User: My target is RNA 2',3'-cyclic phosphodiesterase from Usitatibacter: MARLFFALRPSAPALAALAALGESLARQSGGRAVPAAKIHLTLAFLGEVEPQRVAMARGAADAVGSERFEARCDQVGSFRGAGVAWAGMSEMPAGLVRLAASLAARLRDAGFVLETRPFVPHLTLVRRVERAVPVTPIAPIAWTMEGFSLVESDLRSGRYVERGSWGGKQGTR

The starting design is a 73-residue minibinder: QKLKEFDNELDALFEDYEYMPDYIEYLESLAKKVKTFKKYMKKHPKYFKNSKEYKQFKKFEKDVKEQLKKLKQ

Structure prediction before any mutation:
């Protein structure tokens, strides 16, 4: 089984700011800060996928158009059930909404099961939260999103392995 | 080594719930994994008894069970 998700990565300056915010939220919430290298915005979570279906996930993403858009995290909060604290957006960029919707549609057409709740973009900054973080405004952290990736979570090492990328740098050949 | 892999797997359980809290088949699989992790924690009280991990895990177990019950109605 391959543990897979599609994600956007913040720019290096935004990652640094988000990691610092995560350290502060970890102290507030009693949780564990996510390392900068693992901070991401999940577009579509696939979970455990049979290895022979990984090519189908990439094929679905091949049909998705990409666009550049500005992302702006202006609030933090937490999800009690999953025990995470996050950075989020009070207003979702239209480009992000379109990207997530297009990707979800293509993945469902390829037979993947996805969550049915409305897309709520967030970047998980803290895990194993002991105390809830109320939804709270923050000084905005902004960056330009360019392209997205298919990522495998390797539970043995605890590392992310990139399995594909779309709409990013032109040198990917 | 094995505690690190267990720790990564535990985070994966929470992440499954973060992104798939309304898919019954995922939650049923998750509930089985939760049972296995509970047994492991009970067998290793030196590391887990009264730990932050155990307290968080108990709250998580309760939430998963309640969500499954809700979705099956």
């Amino acid at each position: 089984m391959a543990r897979l998700f599609f994600a956007l990565r913040p720019s290096a300056p935004a990652l640094a700011a988000l990691a610092a915010l995560g350290e502060s939220l970890a102290r507030q919430s009693g949780g564990r800060a996510v390392p900068a290298a693992k901070i991401h915005l999940t577009l579509a979570f696939l979970g455990e996928v049979e290895p022979q279906r990984v090519a189908m996930a990439r094929g679905a993403a091949d049909a998705v158009g990409s666009e550049r858009f500005e992302a702006r995290c202006d609030q933090v909060g937490s999800f009690r059930g999953a025990g995470v604290a996050w950075a989020g957006m009070s207003e979702m960029p239209a480009g992000l909404v379109r990207l997530a919707a297009s990707l979800a549609a293509r993945l469902r057409d390829a037979g993947f099961v996805l969550e049915t709740r409305p897309f709520v973009p967030h970047l998980t900054l803290v895990r194993r939260v002991e105390r809830a973080v109320p939804v709270t405004p923050i000084a905005p952290i902004a960056w330009t999103m360019e392209g997205f990736s298919l990522v495998e979570s390797d539970l043995r090492s605890g590392r992310y392995v990139e399995r594909g990328s779309w709409g990013g740098k032109q040198g990917t050949r | 080594q094995k505690l690190k892999e267990f720790d990564n797997e535990l985070d994966a359980l929470f992440e499954d719930y973060e992104y798939m809290p309304d898919y019954i088949e995922y939650l049923e699989s998750l509930a089985k994994k939760v049972k296995t992790f509970k047994k492991y924690m009970k067998k290793h009280p030196k590391y887990f008894k009264n730990s932050k991990e155990y307290k968080q895990f108990k709250k998580f177990e309760k939430d998963v069970k309640e969500q499954l019950k809700k979705l099956k109605q």

How does it sit on the target?

Model: Mostly through helix 1. Its acidic D7, D11, E15, D16 and E18 form salt bridges among the target's R3, R32, R127 and R128, while its Y19 and M20 lie against target F45. The following loop and helix 3 add further contacts. All structures and outcomes here are computed, not measured.

User: Binder Y17, in helix 1, rests on target G81 and A82. How would Y17→H change the interaction?

Model: It is predicted to weaken it. Histidine keeps both contacts and hydrogen-bonds to the backbone of target G81, but binder E18 and M20 lose some packing. The larger ring may seat the helix better. The starting design remains the reference, our best so far.

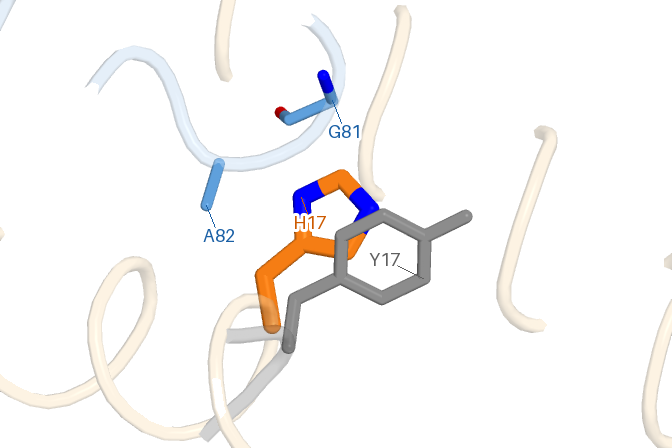
Y17→H beside target G81 and A82, with the old side chain gray, the new one orange and target residues blue. The close-ups each come from a single predicted structure, whose polar contacts are dashed; the text counts only contacts that most of the models share.

User: Binder N8, in helix 1, touches target L155 and hydrogen-bonds to its backbone, while F60 in helix 3 grazes target G81. Is the N8→Q/F60→L candidate a better binder than the reference?

Model: No, they're predicted to be on par. Q8 instead hydrogen-bonds to target K38 and meets target G158, and L60 has no lasting contact. One set of contacts may simply replace another. Neither mutation is kept.

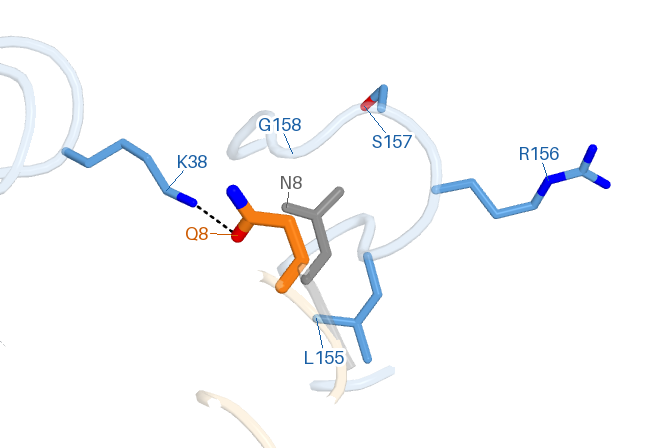
N8→Q with target K38, L155, R156, S157 and G158.

User: Binder A12, in helix 1, sits against target R3 and L155, its backbone hydrogen-bonded to that arginine. Does A12→L enhance binding?

Model: No, it reduces predicted binding. Leucine has the same partners, while binder N8, Y17 and E18 each lose a contact. The extra bulk probably nudges the helix out of place, so alanine stays.

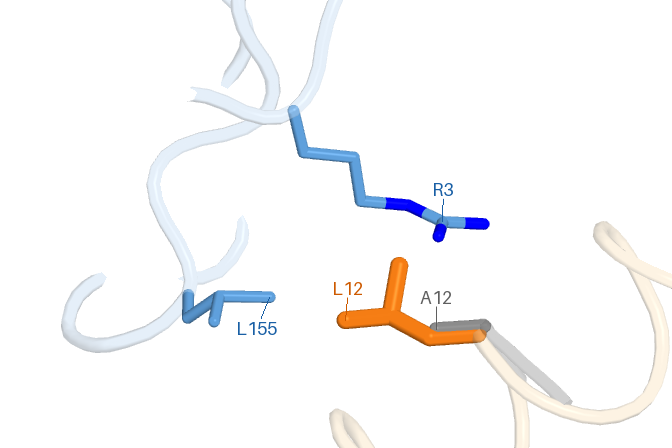
A12→L next to target R3 and L155.

User: Binder M20, late in helix 1, lies against target F45, L114 and E115. Is M20→V expected to enhance or reduce affinity?

Model: It is expected to reduce it greatly. Valine only skims target E115 and R117. Its short, branched side chain likely cannot reach the hydrophobic patch, and it suits a helix less well. The reference stands.

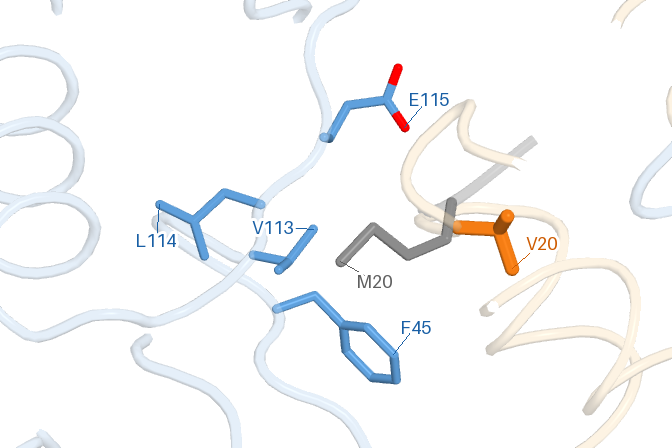
M20→V with target F45, V113, L114 and E115.

User: Binder E18, in helix 1, touches target A82 and V84, hydrogen-bonds to target H122 and T124, and forms a salt bridge with target R127. Following E18→L, how does the binder compare with the reference?

Model: It is predicted to bind better. Leucine settles against target F79 and A82, and the position keeps its backbone hydrogen bond to target R117. Burying a charge means shedding water, a cost glutamate's polar bonds may not have repaid. This candidate becomes the reference.

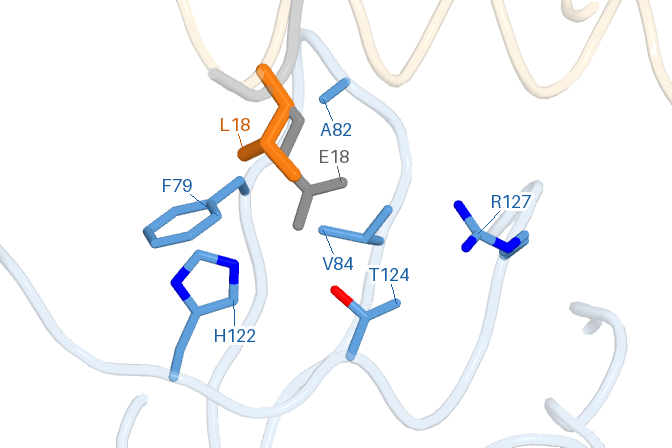
E18→L among target F79, A82, V84, H122, T124 and R127.

User: Binder Y19, in helix 1, hydrogen-bonds to target T42 and leans on target F45 and H122. Q56, in helix 3, touches target R128 and bonds to its backbone. Y19→R/Q56→N: keep or toss?

Model: Toss; predicted binding worsens. R19 hydrogen-bonds to target H40 and T42 but brings positive charge near target R3, and the shorter N56 only brushes target E130. Repulsion, the lost hold on target R128, or both could be responsible.

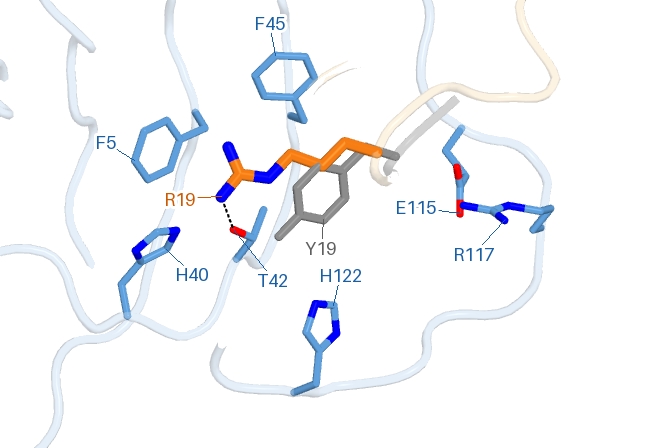
Y19→R with nearby target residues including H40, T42, F45 and H122.

User: In the current reference, binder M20 only skims target V113 and E115, and binder P21 ends helix 1 against target R117. How would M20→W/P21→Q change the interaction?

Model: The prediction is that it would strengthen it. Tryptophan spreads over target F45, V113 and L114, while Q21 makes slight contact with target R117. Given valine's result, a large hydrophobic side chain at 20 plausibly helps, though removing proline may contribute too. Both mutations join E18→L in the reference.

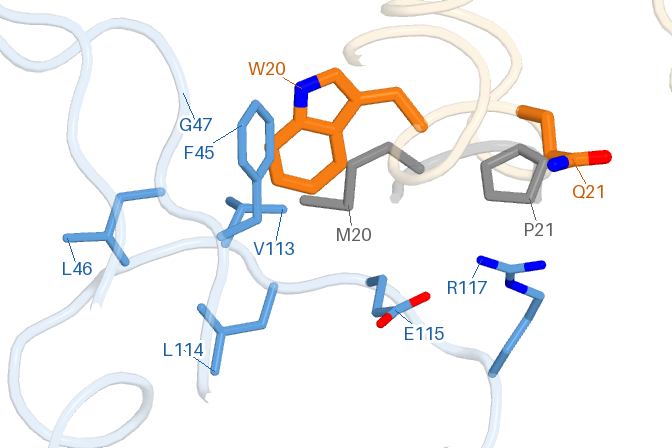
M20→W/P21→Q with target residues including F45, V113, L114 and R117.

User: Binder F14, midway along helix 1, lies against target R128. Is the F14→L version a better binder?

Model: No, it's modelled as a poorer one. Leucine touches target A82 instead. A flat aromatic ring probably suits the arginine better than a branched aliphatic group, so F14 stays.

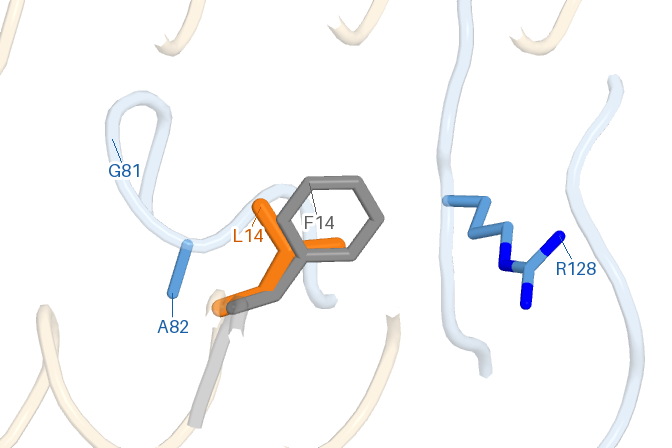
F14→L near target G81, A82 and R128.

User: Binder E5, early in helix 1, contacts target R156, and binder F60 grazes target G81. Does E5→R/F60→K enhance binding?

Model: No, predicted binding falls sharply. No reliable bound arrangement emerges, so there are no new contacts to interpret. R5 might repel target R156, or K60 might unsettle the binder's fold. Both are discarded.

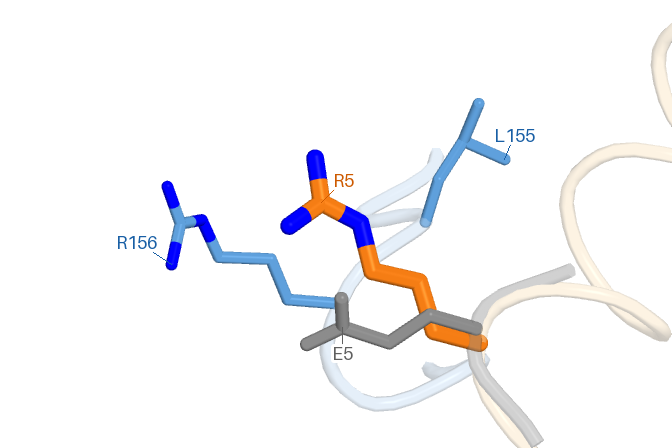
E5→R with target L155 and R156.

User: Binder Y23, in the loop after helix 1, now covers target V113, L114 and T116 and hydrogen-bonds to the L114 backbone. Y26, in helix 2, also touches target V113. Is Y23→N/Y26→E expected to enhance or reduce affinity?

Model: It is expected to enhance it. N23 and E26 scarcely reach target V113, so the local contacts don't explain the gain. Elsewhere, some contacts disappear, while binder Y19 regains a hydrogen bond to target T42 and binder K52 gains one to the backbone of target G30. The pair enters the reference, with neither mutation's share known.

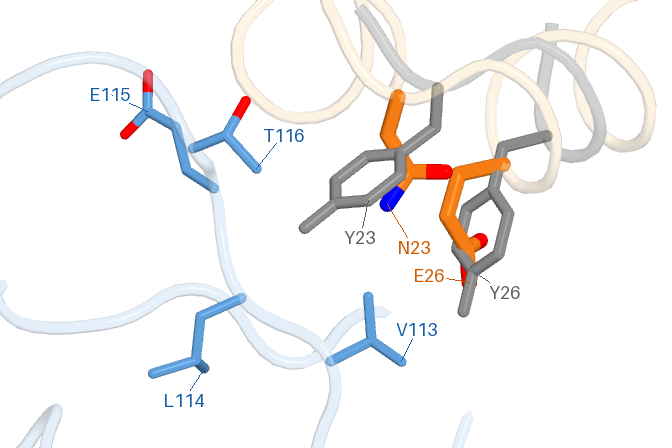
Y23→N/Y26→E alongside target V113, L114, E115 and T116.

User: Binder Y54 and K70, in helix 3, have no stable contact with the target. Following Y54→E/K70→E, how does binding compare?

Model: It is predicted to be comparable. Neither glutamate engages the target, so the added charge is probably too distant to matter. The reference is unchanged.

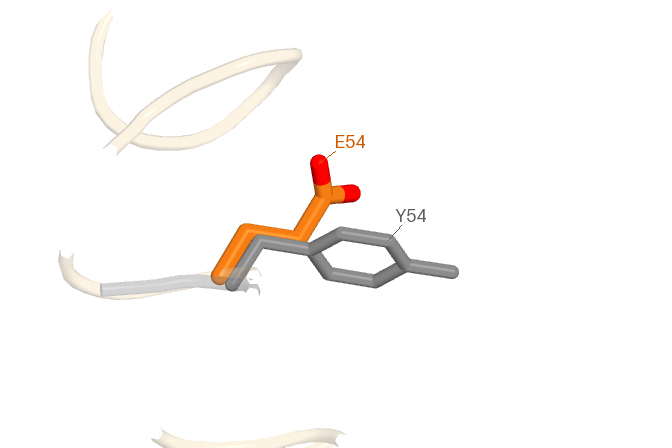
Y54→E, with no target residue close enough to draw.

User: Binder S51, in the loop before helix 3, also lacks a regular target partner. S51→T: keep or toss?

Model: Either; computed binding is about the same. Threonine's extra methyl group finds no lasting contact, and the reference retains serine.

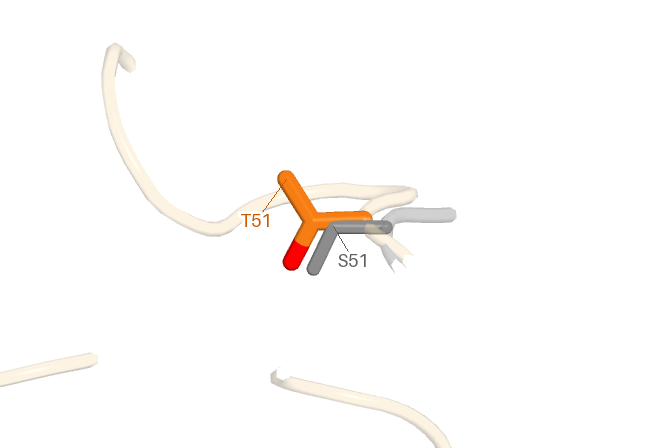
S51→T, with no target residue near enough to show.

User: Binder D7, in helix 1, forms salt bridges with target R32 and R128, while binder K70 is off the interface. How would D7→S/K70→E change the interaction?

Model: It likely wouldn't, according to the prediction. Serine hydrogen-bonds to both arginines, which may make up for the salt bridges, and E70 stays unengaged. Neither is carried forward.

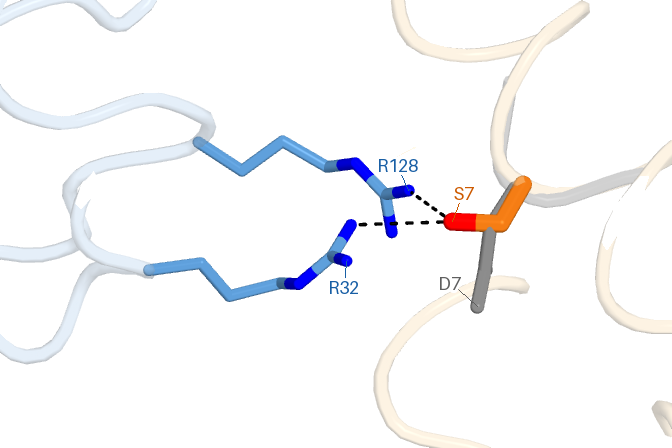
D7→S with target R32 and R128.

User: Binder D22, just past helix 1, rests against target R117. Is the D22→G version a better binder than the reference?

Model: No, it's predicted to be far poorer. Glycine loses that contact, binder W20 comes off target F45 and V113, and binder F14 loses a contact with target A82. A more flexible loop may no longer hold the helix end in position. D22 stays.

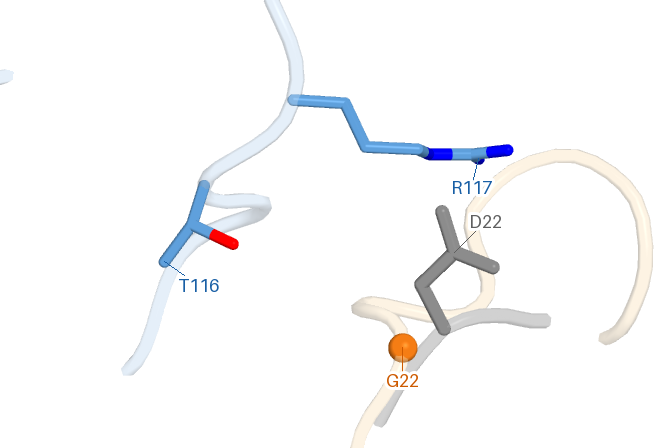
D22→G beside target T116 and R117.

User: Binder D7 pairs with target R32 and R128, and K59 in helix 3 has no consistent target contact. Does D7→S/K59→R enhance binding?

Model: No, predicted binding is essentially unaltered. S7 again hydrogen-bonds to both arginines, and R59 finds no steady partner. This suggests position 7 can manage without a charge. The reference stays as it is.

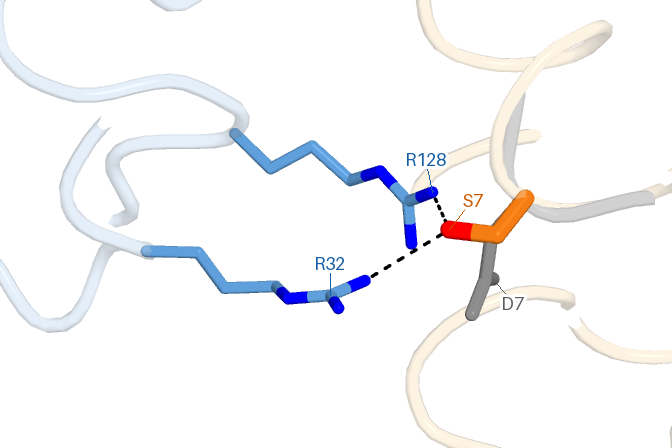
D7→S, from D7→S/K59→R, with target R32 and R128.

User: Which design is best overall?

Model: The one carrying E18→L/M20→W/P21→Q/Y23→N/Y26→E, which has a confidently modelled interface and is predicted to bind far better than the start: QKLKEFDNELDALFEDYLYWQDNIEELESLAKKVKTFKKYMKKHPKYFKNSKEYKQFKKFEKDVKEQLKKLKQ

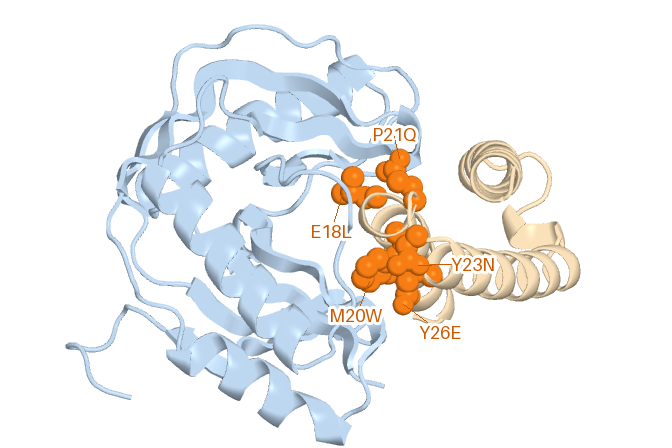
The final complex, with the target pale blue, the binder pale orange and side chains that differ from the start as orange spheres.

User: What does this target want from a binder?

Model: The predictions favor a helix that combines acidic and hydrophobic contacts. Binder D11 pairs with target R128, and binder E15 and D16 with target R3, though these positions are not varied. At binder position 7, aspartate or serine appears to serve.

Along that helix, they favor small alanine at 12, phenylalanine at 14, tyrosine at 17, and leucine at 18 against target F79 and A82. Paired mutations point, less certainly, to tyrosine at 19 and tryptophan at 20, with glutamine at 21. Beyond the helix, D22 seems to support the tryptophan's fit on target F45 and V113, and smaller polar residues are favored together at 23 and 26.

They argue against bulk at 12, a short side chain at 20, glycine at 22 and, tentatively, new positive charges at 5, 19 or 60. The mutations away from the interface, at 51, 54, 59 and 70, bring no evident predicted gain.